# Fitting a nanobody to an Endozoicomonas globin

A histidine sits on one helix of this target, a globin from Endozoicomonas, offering both a flat ring to lean against and nitrogens for hydrogen bonding. Around it lie nonpolar side chains, with polar and charged ones farther out. The binder is a 122-residue nanobody. Every structure and binding verdict here comes from computation, not from experiment.

The target sequence, possibly one domain of a larger protein: METEYTPIFNDSFQRCTGDPDFLDRFYRIFLSSSEEVKAKFSHTDMQLQKKIMLKSLAYMVHANINPASIHKTAINHDKHHLNIAPHFYELWLDSMIQAVEQTDPCFNEKVAQAWRETLQPGINHMIKQYHAS

The starting nanobody: QVQLQESGGGLVQAGGSLRLSCAASGNTPNIFLEGWYRQAPGKEREFVAGIFVLDVLIYADSVKGRFTISRDNAKNTVYLQMNSLKPEDTAVYYCAVLDLGYKTSSGNYLYWGQGTQVTVSS

Residues are numbered sequentially along each chain, without an antibody numbering scheme. The histidine is target H62. In the starting model, binder F32, F47 and F52 gather around it, and binder Y37 forms a hydrogen bond with it. The binder's CDR2 loop lies along target L54, K55, A58 and Y59, while CDR3 reaches target N10, F13 and I65.

## L57I + I58K + Y109M

Is L57I + I58K + Y109M an improvement on the starting design? No, it is predicted to be a large step backward, with no dependable bound arrangement.

Binder I58 originally rests against target K55 and Y59, so a lysine there may bring like charges together. Binder L57 only grazes K55, and Y109 makes no lasting contact. I58K is a plausible culprit, but this candidate cannot separate the substitutions.

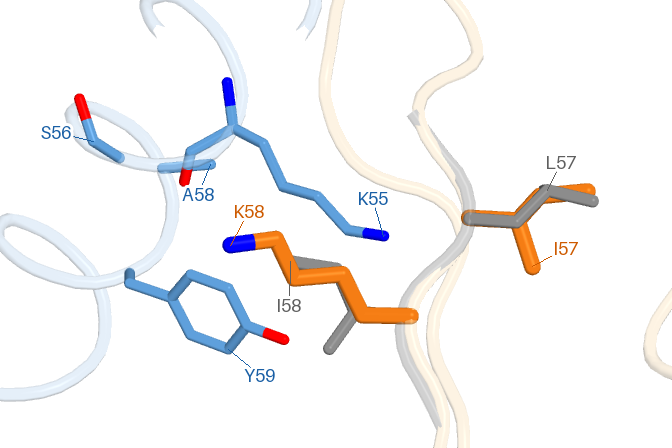
I58K and L57I, laid onto the earlier pose near target K55, A58 and Y59, with old side chains gray, new ones orange and target residues blue. Here and below, any dashes link polar atoms that lie close in one sampled model; the text follows the consensus of the predictions, so the two can differ.

## F52M + L57F + Y109S

Is F52M + L57F + Y109S a favourable change? No, the prediction is strongly unfavourable, and the binder finds no clear placement.

Of these binder positions, only F52 has substantial contacts, with target A58 and H62. Flexible methionine may be a poor stand-in for its flat ring, though L57F or Y109S could also contribute. The starting design stays.

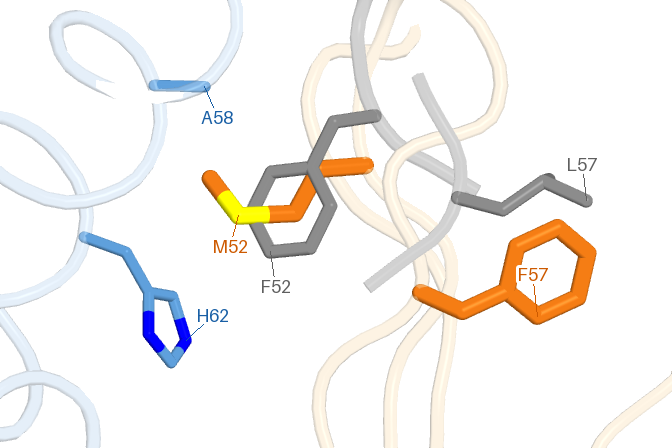
F52M and L57F, with target A58 and H62.

## L100M

Does L100M sacrifice binding strength? No, predicted strength improves greatly, making this the best design so far.

Like the leucine, binder M100 in CDR3 nestles against target N10 and F13 and forms a backbone hydrogen bond to N10. The unchanged partners do not explain the gain. Perhaps the longer, unbranched side chain follows the surface more closely.

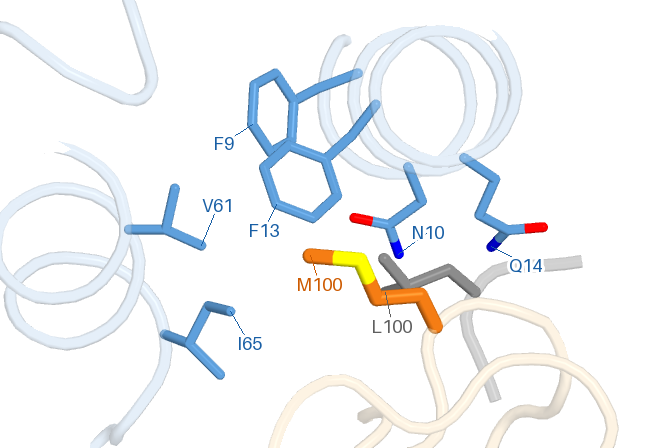
L100M among target F9, N10, F13, Q14, V61 and I65.

## F52Y

True or false: F52Y would boost affinity. False; predicted affinity falls sharply, and the substitution is dropped.

Binder F52 lies against target A58 and H62, whereas the tyrosine version has no reliable pose. The only addition is a hydroxyl, which suggests a snug spot with no room or bonding partner for a polar tip.

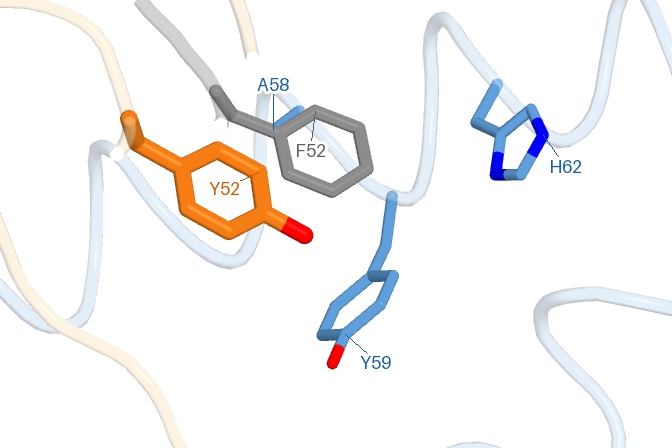
F52Y beside target A58, Y59 and H62.

## V53I + Y102R + K103S

V53I + Y102R + K103S: keep or toss? Keep; modelled binding improves, and these substitutions join M100 in the best design so far.

Binder I53 retains valine's contact with target F13. In CDR3, Y102 had no stable partner and K103 brushed target E2; their replacements both lightly touch target D11, whose negative charge may suit arginine.

The pose also shifts. Binder Y37 gains a hydrogen bond to target N66, binder N108 gains one to target N10, and binder M100 reaches target F9, while binder Y109 loses a contact with target T6. No single substitution can claim the credit.

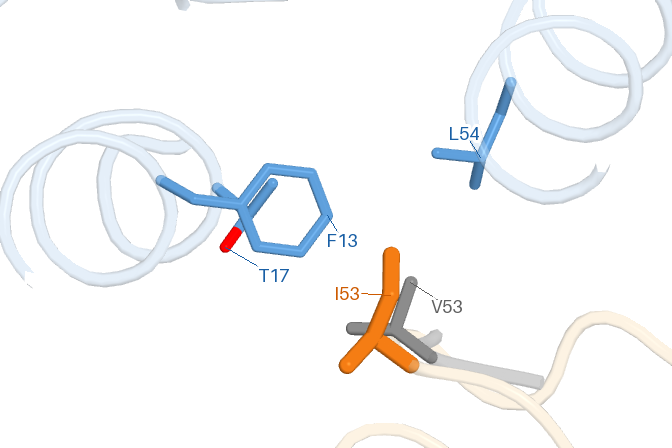
V53I with target F13, T17 and L54.

## V56W

Does V56W improve or worsen binding? It is predicted to worsen it badly, so valine stays.

Binder V56 in CDR2 fits against target L54 and K55. With tryptophan, no convincing complex emerges. Both side chains are hydrophobic, so the likely problem is bulk this close to the helix.

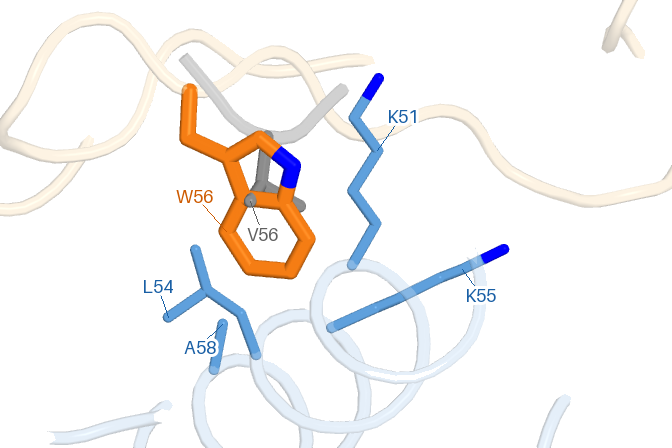
V56W near target K51, L54, K55 and A58.

## N30F + F32L + I53K

Does N30F + F32L + I53K improve on the best design so far? No, it is a major predicted setback, leaving the binder's position uncertain.

Binder N30 by now only skims target N10 and Q14, but binder F32 spans target F13, A58, V61 and H62, and binder I53 also meets F13. Shrinking the ring and placing a charge beside that nonpolar patch could each hurt, and their effects cannot be separated here.

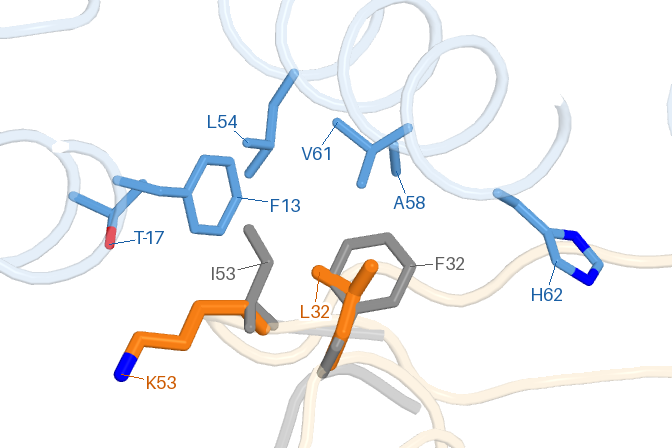
F32L and I53K, with target F13, T17, L54, A58, V61 and H62.

## L98I

Could L98I be a favourable change? Yes, the prediction is favourable, and I98 is carried forward.

Both leucine and isoleucine at this CDR3 position touch target I65, so the contacts offer no explanation. Moving the branch closer to the backbone may improve the fit or steady the loop.

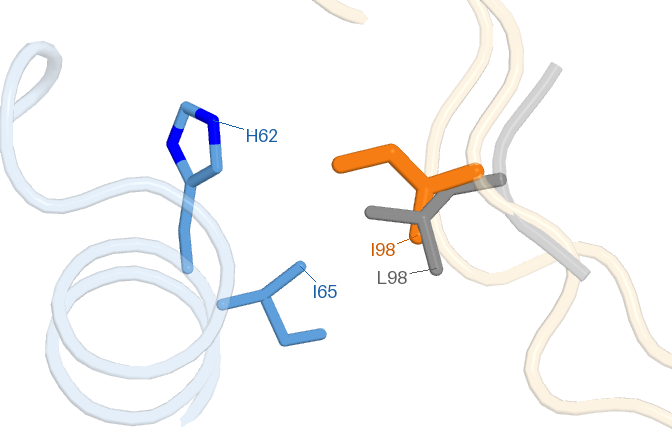
L98I next to target H62 and I65.

## F32M + I53V + S106Y

Does F32M + I53V + S106Y cost binding strength? Yes, a great deal in the prediction, and the candidate is set aside.

Binder F32 now covers target F13, A58, V61, H62 and I65; methionine keeps only V61. Binder V53 holds target F13 but loses isoleucine's reach to target L54. Binder Y106 gives up serine's faint contacts with target E2 and P7.

Elsewhere, binder F52 trades target H62 for F13 and V61, and binder M100 picks up target Q14. The bond from binder Y37 to target N66 disappears, as does binder I58's contact with target K55. This looks like rearrangement around the missing ring, although F32M is not tested alone.

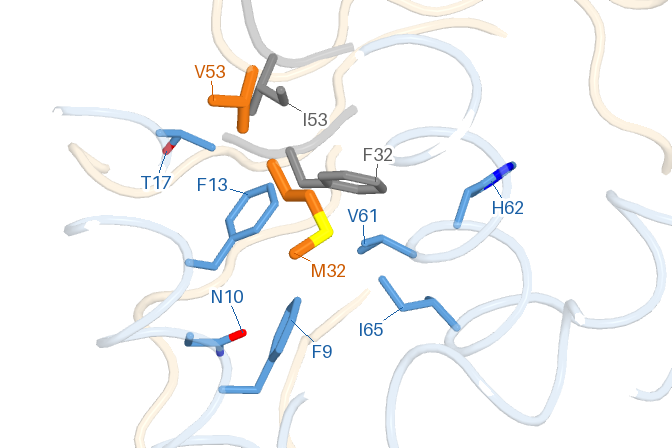
F32M and I53V, with target residues including F13, V61, H62 and I65.

## L33W + I98H + N108V

True or false: L33W + I98H + N108V would raise affinity. False; expected affinity drops steeply, and no trustworthy pose remains.

Beforehand, binder L33 touches target H62 and binder I98 touches target I65. Binder N108 also meets I65, and hydrogen bonds to target N10 and, through a backbone interaction, E2. Added bulk at 33, polarity at 98 or the lost amide at 108 could each be responsible. None is kept.

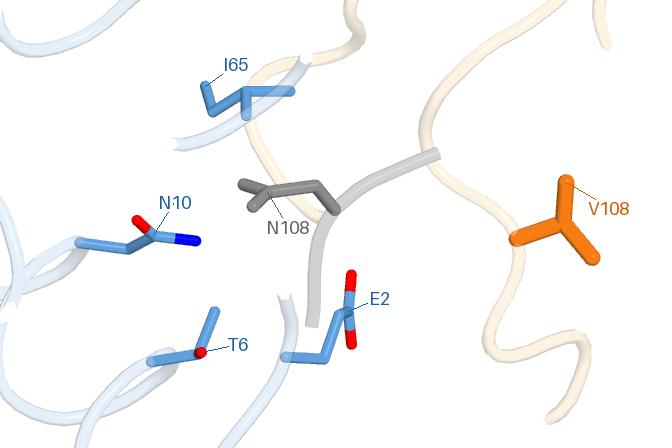
N108V laid onto the earlier pose, with target E2, T6, N10 and I65.

## S105G

S105G: keep or toss? Either would do, as predicted binding is about the same. The best design so far keeps serine.

Binder S105 in CDR3 just brushes target P7, and glycine makes no consistent contact. This side chain appears to contribute little.

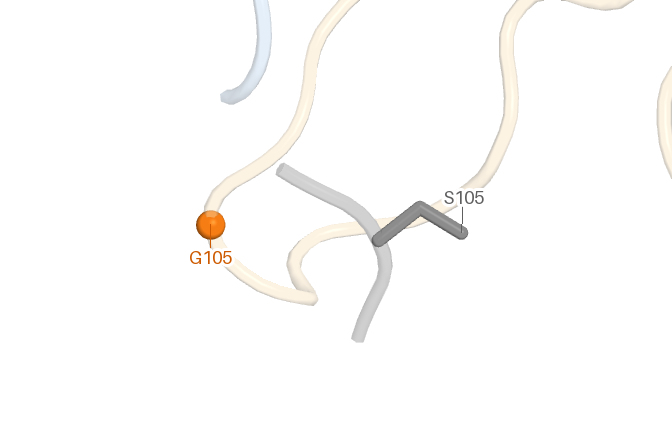
S105G, with the old binder laid onto the new pose and no target residue close enough to draw.

## N108D

Does N108D help or hurt binding? It hurts in the prediction, so asparagine stays.

Binder D108 preserves the backbone hydrogen bond with target E2 but loses the bond to target N10 and the contact with target I65. Binder M100 also loses its backbone bond to N10, and binder I58 leaves target Y59. New hydrogen bonds from binder G101 to N10 and binder R102 to target Q14 apparently do not compensate.

Aspartate has nearly asparagine's shape, but its side chain cannot donate a hydrogen bond and brings negative charge near E2. Either difference could matter.

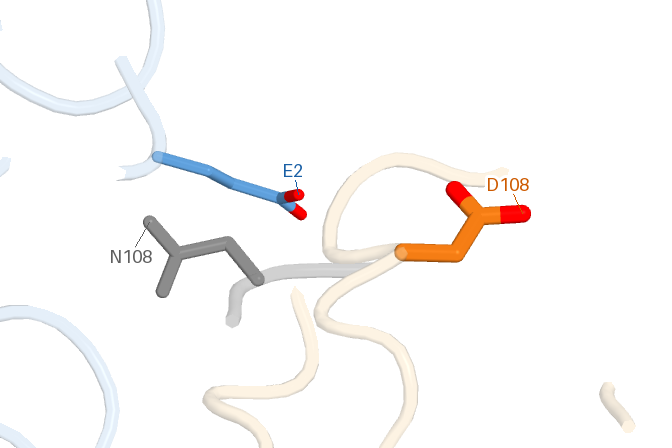
N108D near target E2, with the old binder laid onto the new pose.

## F52R

Is F52R an improvement over the best design so far? No, it is predicted to be far worse, with no settled binding mode.

Arginine puts a long, charged side chain where binder F52 meets target A58 and H62. Together with the tyrosine result, this suggests that the spot prefers a plain nonpolar ring, and F52 remains.

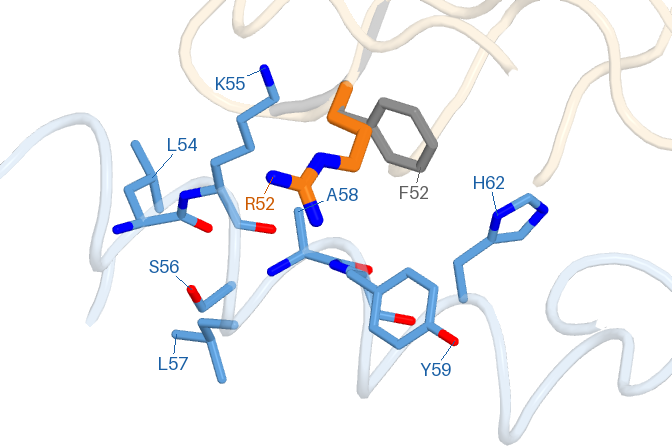
F52R laid onto the earlier pose, with target residues including K55, A58, Y59 and H62.

## F32S

Would F32S be a favourable change? No, it is computed to be highly unfavourable, and the binder cannot be placed with confidence.

Binder F32 in CDR1 bridges target F13 on one helix and A58, V61, H62 and I65 on another. Small, polar serine probably leaves that patch unfilled. With no other substitution present, the loss belongs to this position.

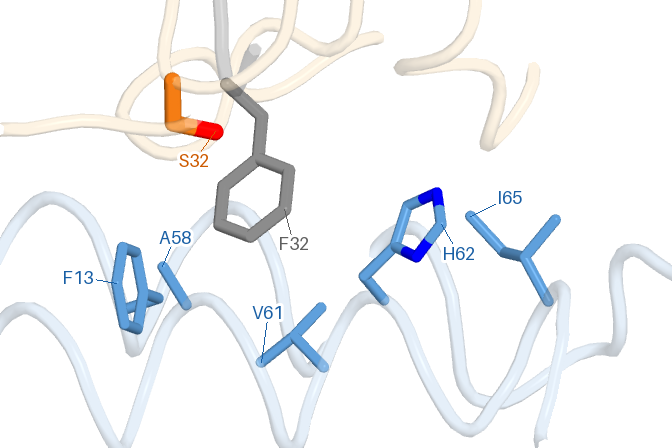
F32S facing target F13, A58, V61, H62 and I65.

## F32Q

Does F32Q sacrifice binding strength? Yes, the predicted loss is large, and phenylalanine stays.

Glutamine is longer than serine, yet it too yields no credible pose in place of binder F32's contacts with target F13, V61 and their neighbours. Length alone seems insufficient. A broad hydrophobic face would also explain why the candidates carrying leucine or methionine here fare poorly.

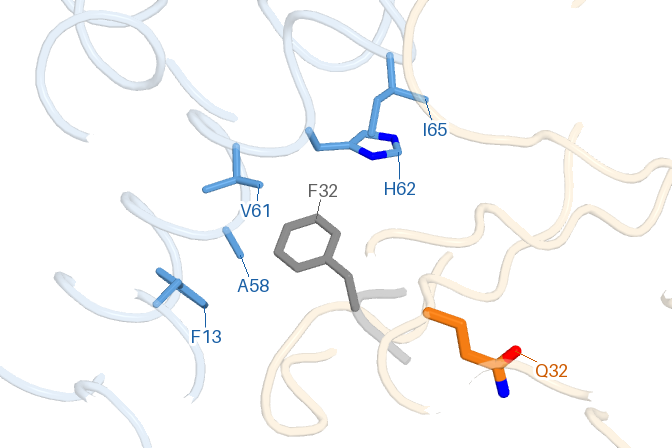
F32Q facing target F13, A58, V61, H62 and I65.

## S106D

True or false: S106D would boost affinity. False; predicted affinity stays roughly level, and serine is retained.

Binder S106 makes glancing contact with target E2 and P7, and aspartate grazes only E2. Binder I58's contact with target Y59 also lapses, without evident cost. This position probably sits far enough out to leave a charge in water.

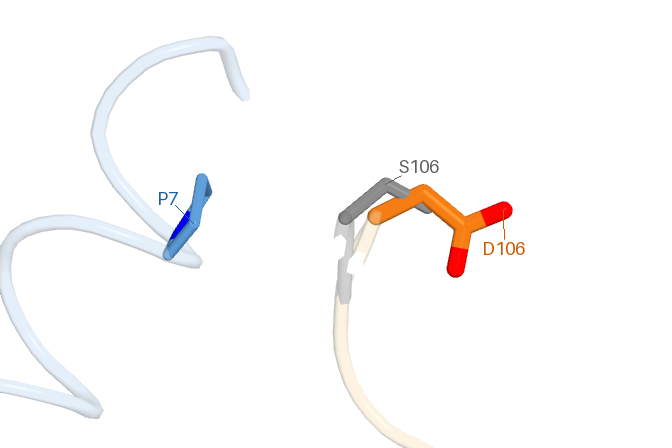
S106D near target P7.

## The resulting design

The best design overall carries V53I + L98I + L100M + Y102R + K103S. Its predicted binding is far better than the starting nanobody's, and its interface is modelled with confidence.

The final sequence: QVQLQESGGGLVQAGGSLRLSCAASGNTPNIFLEGWYRQAPGKEREFVAGIFILDVLIYADSVKGRFTISRDNAKNTVYLQMNSLKPEDTAVYYCAVIDMGRSTSSGNYLYWGQGTQVTVSS

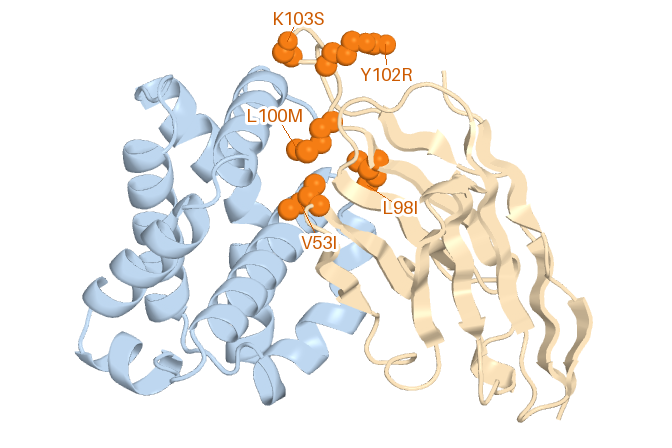
The final complex, with the target pale blue, the binder pale orange and side chains that differ from the start as orange spheres.

## What this target wants

The predictions favor hydrophobic coverage of target F13, A58, V61, H62 and I65, with phenylalanine at binder positions 32 and 52. Binder L33 and F47 also border H62, and binder Y37 hydrogen bonds to target H62 and N66, though none of these is varied alone.

In CDR3, they favor methionine at 100 against target F9, N10 and F13, isoleucine at 98 against target I65, and a neutral amide at 108 to bond with target N10. In CDR2, compact V56 suits target L54 and K55, with isoleucines at 53 and 58 as nonpolar neighbours. Support for binder I53, R102 and S103 applies only to the group.

The predictions argue against polar side chains at binder 32, a hydroxyl or charge at 52, great bulk at 56 and an acid at 108. Peripheral positions 105 and 106 look more forgiving, accepting glycine and aspartate respectively with little predicted change in binding.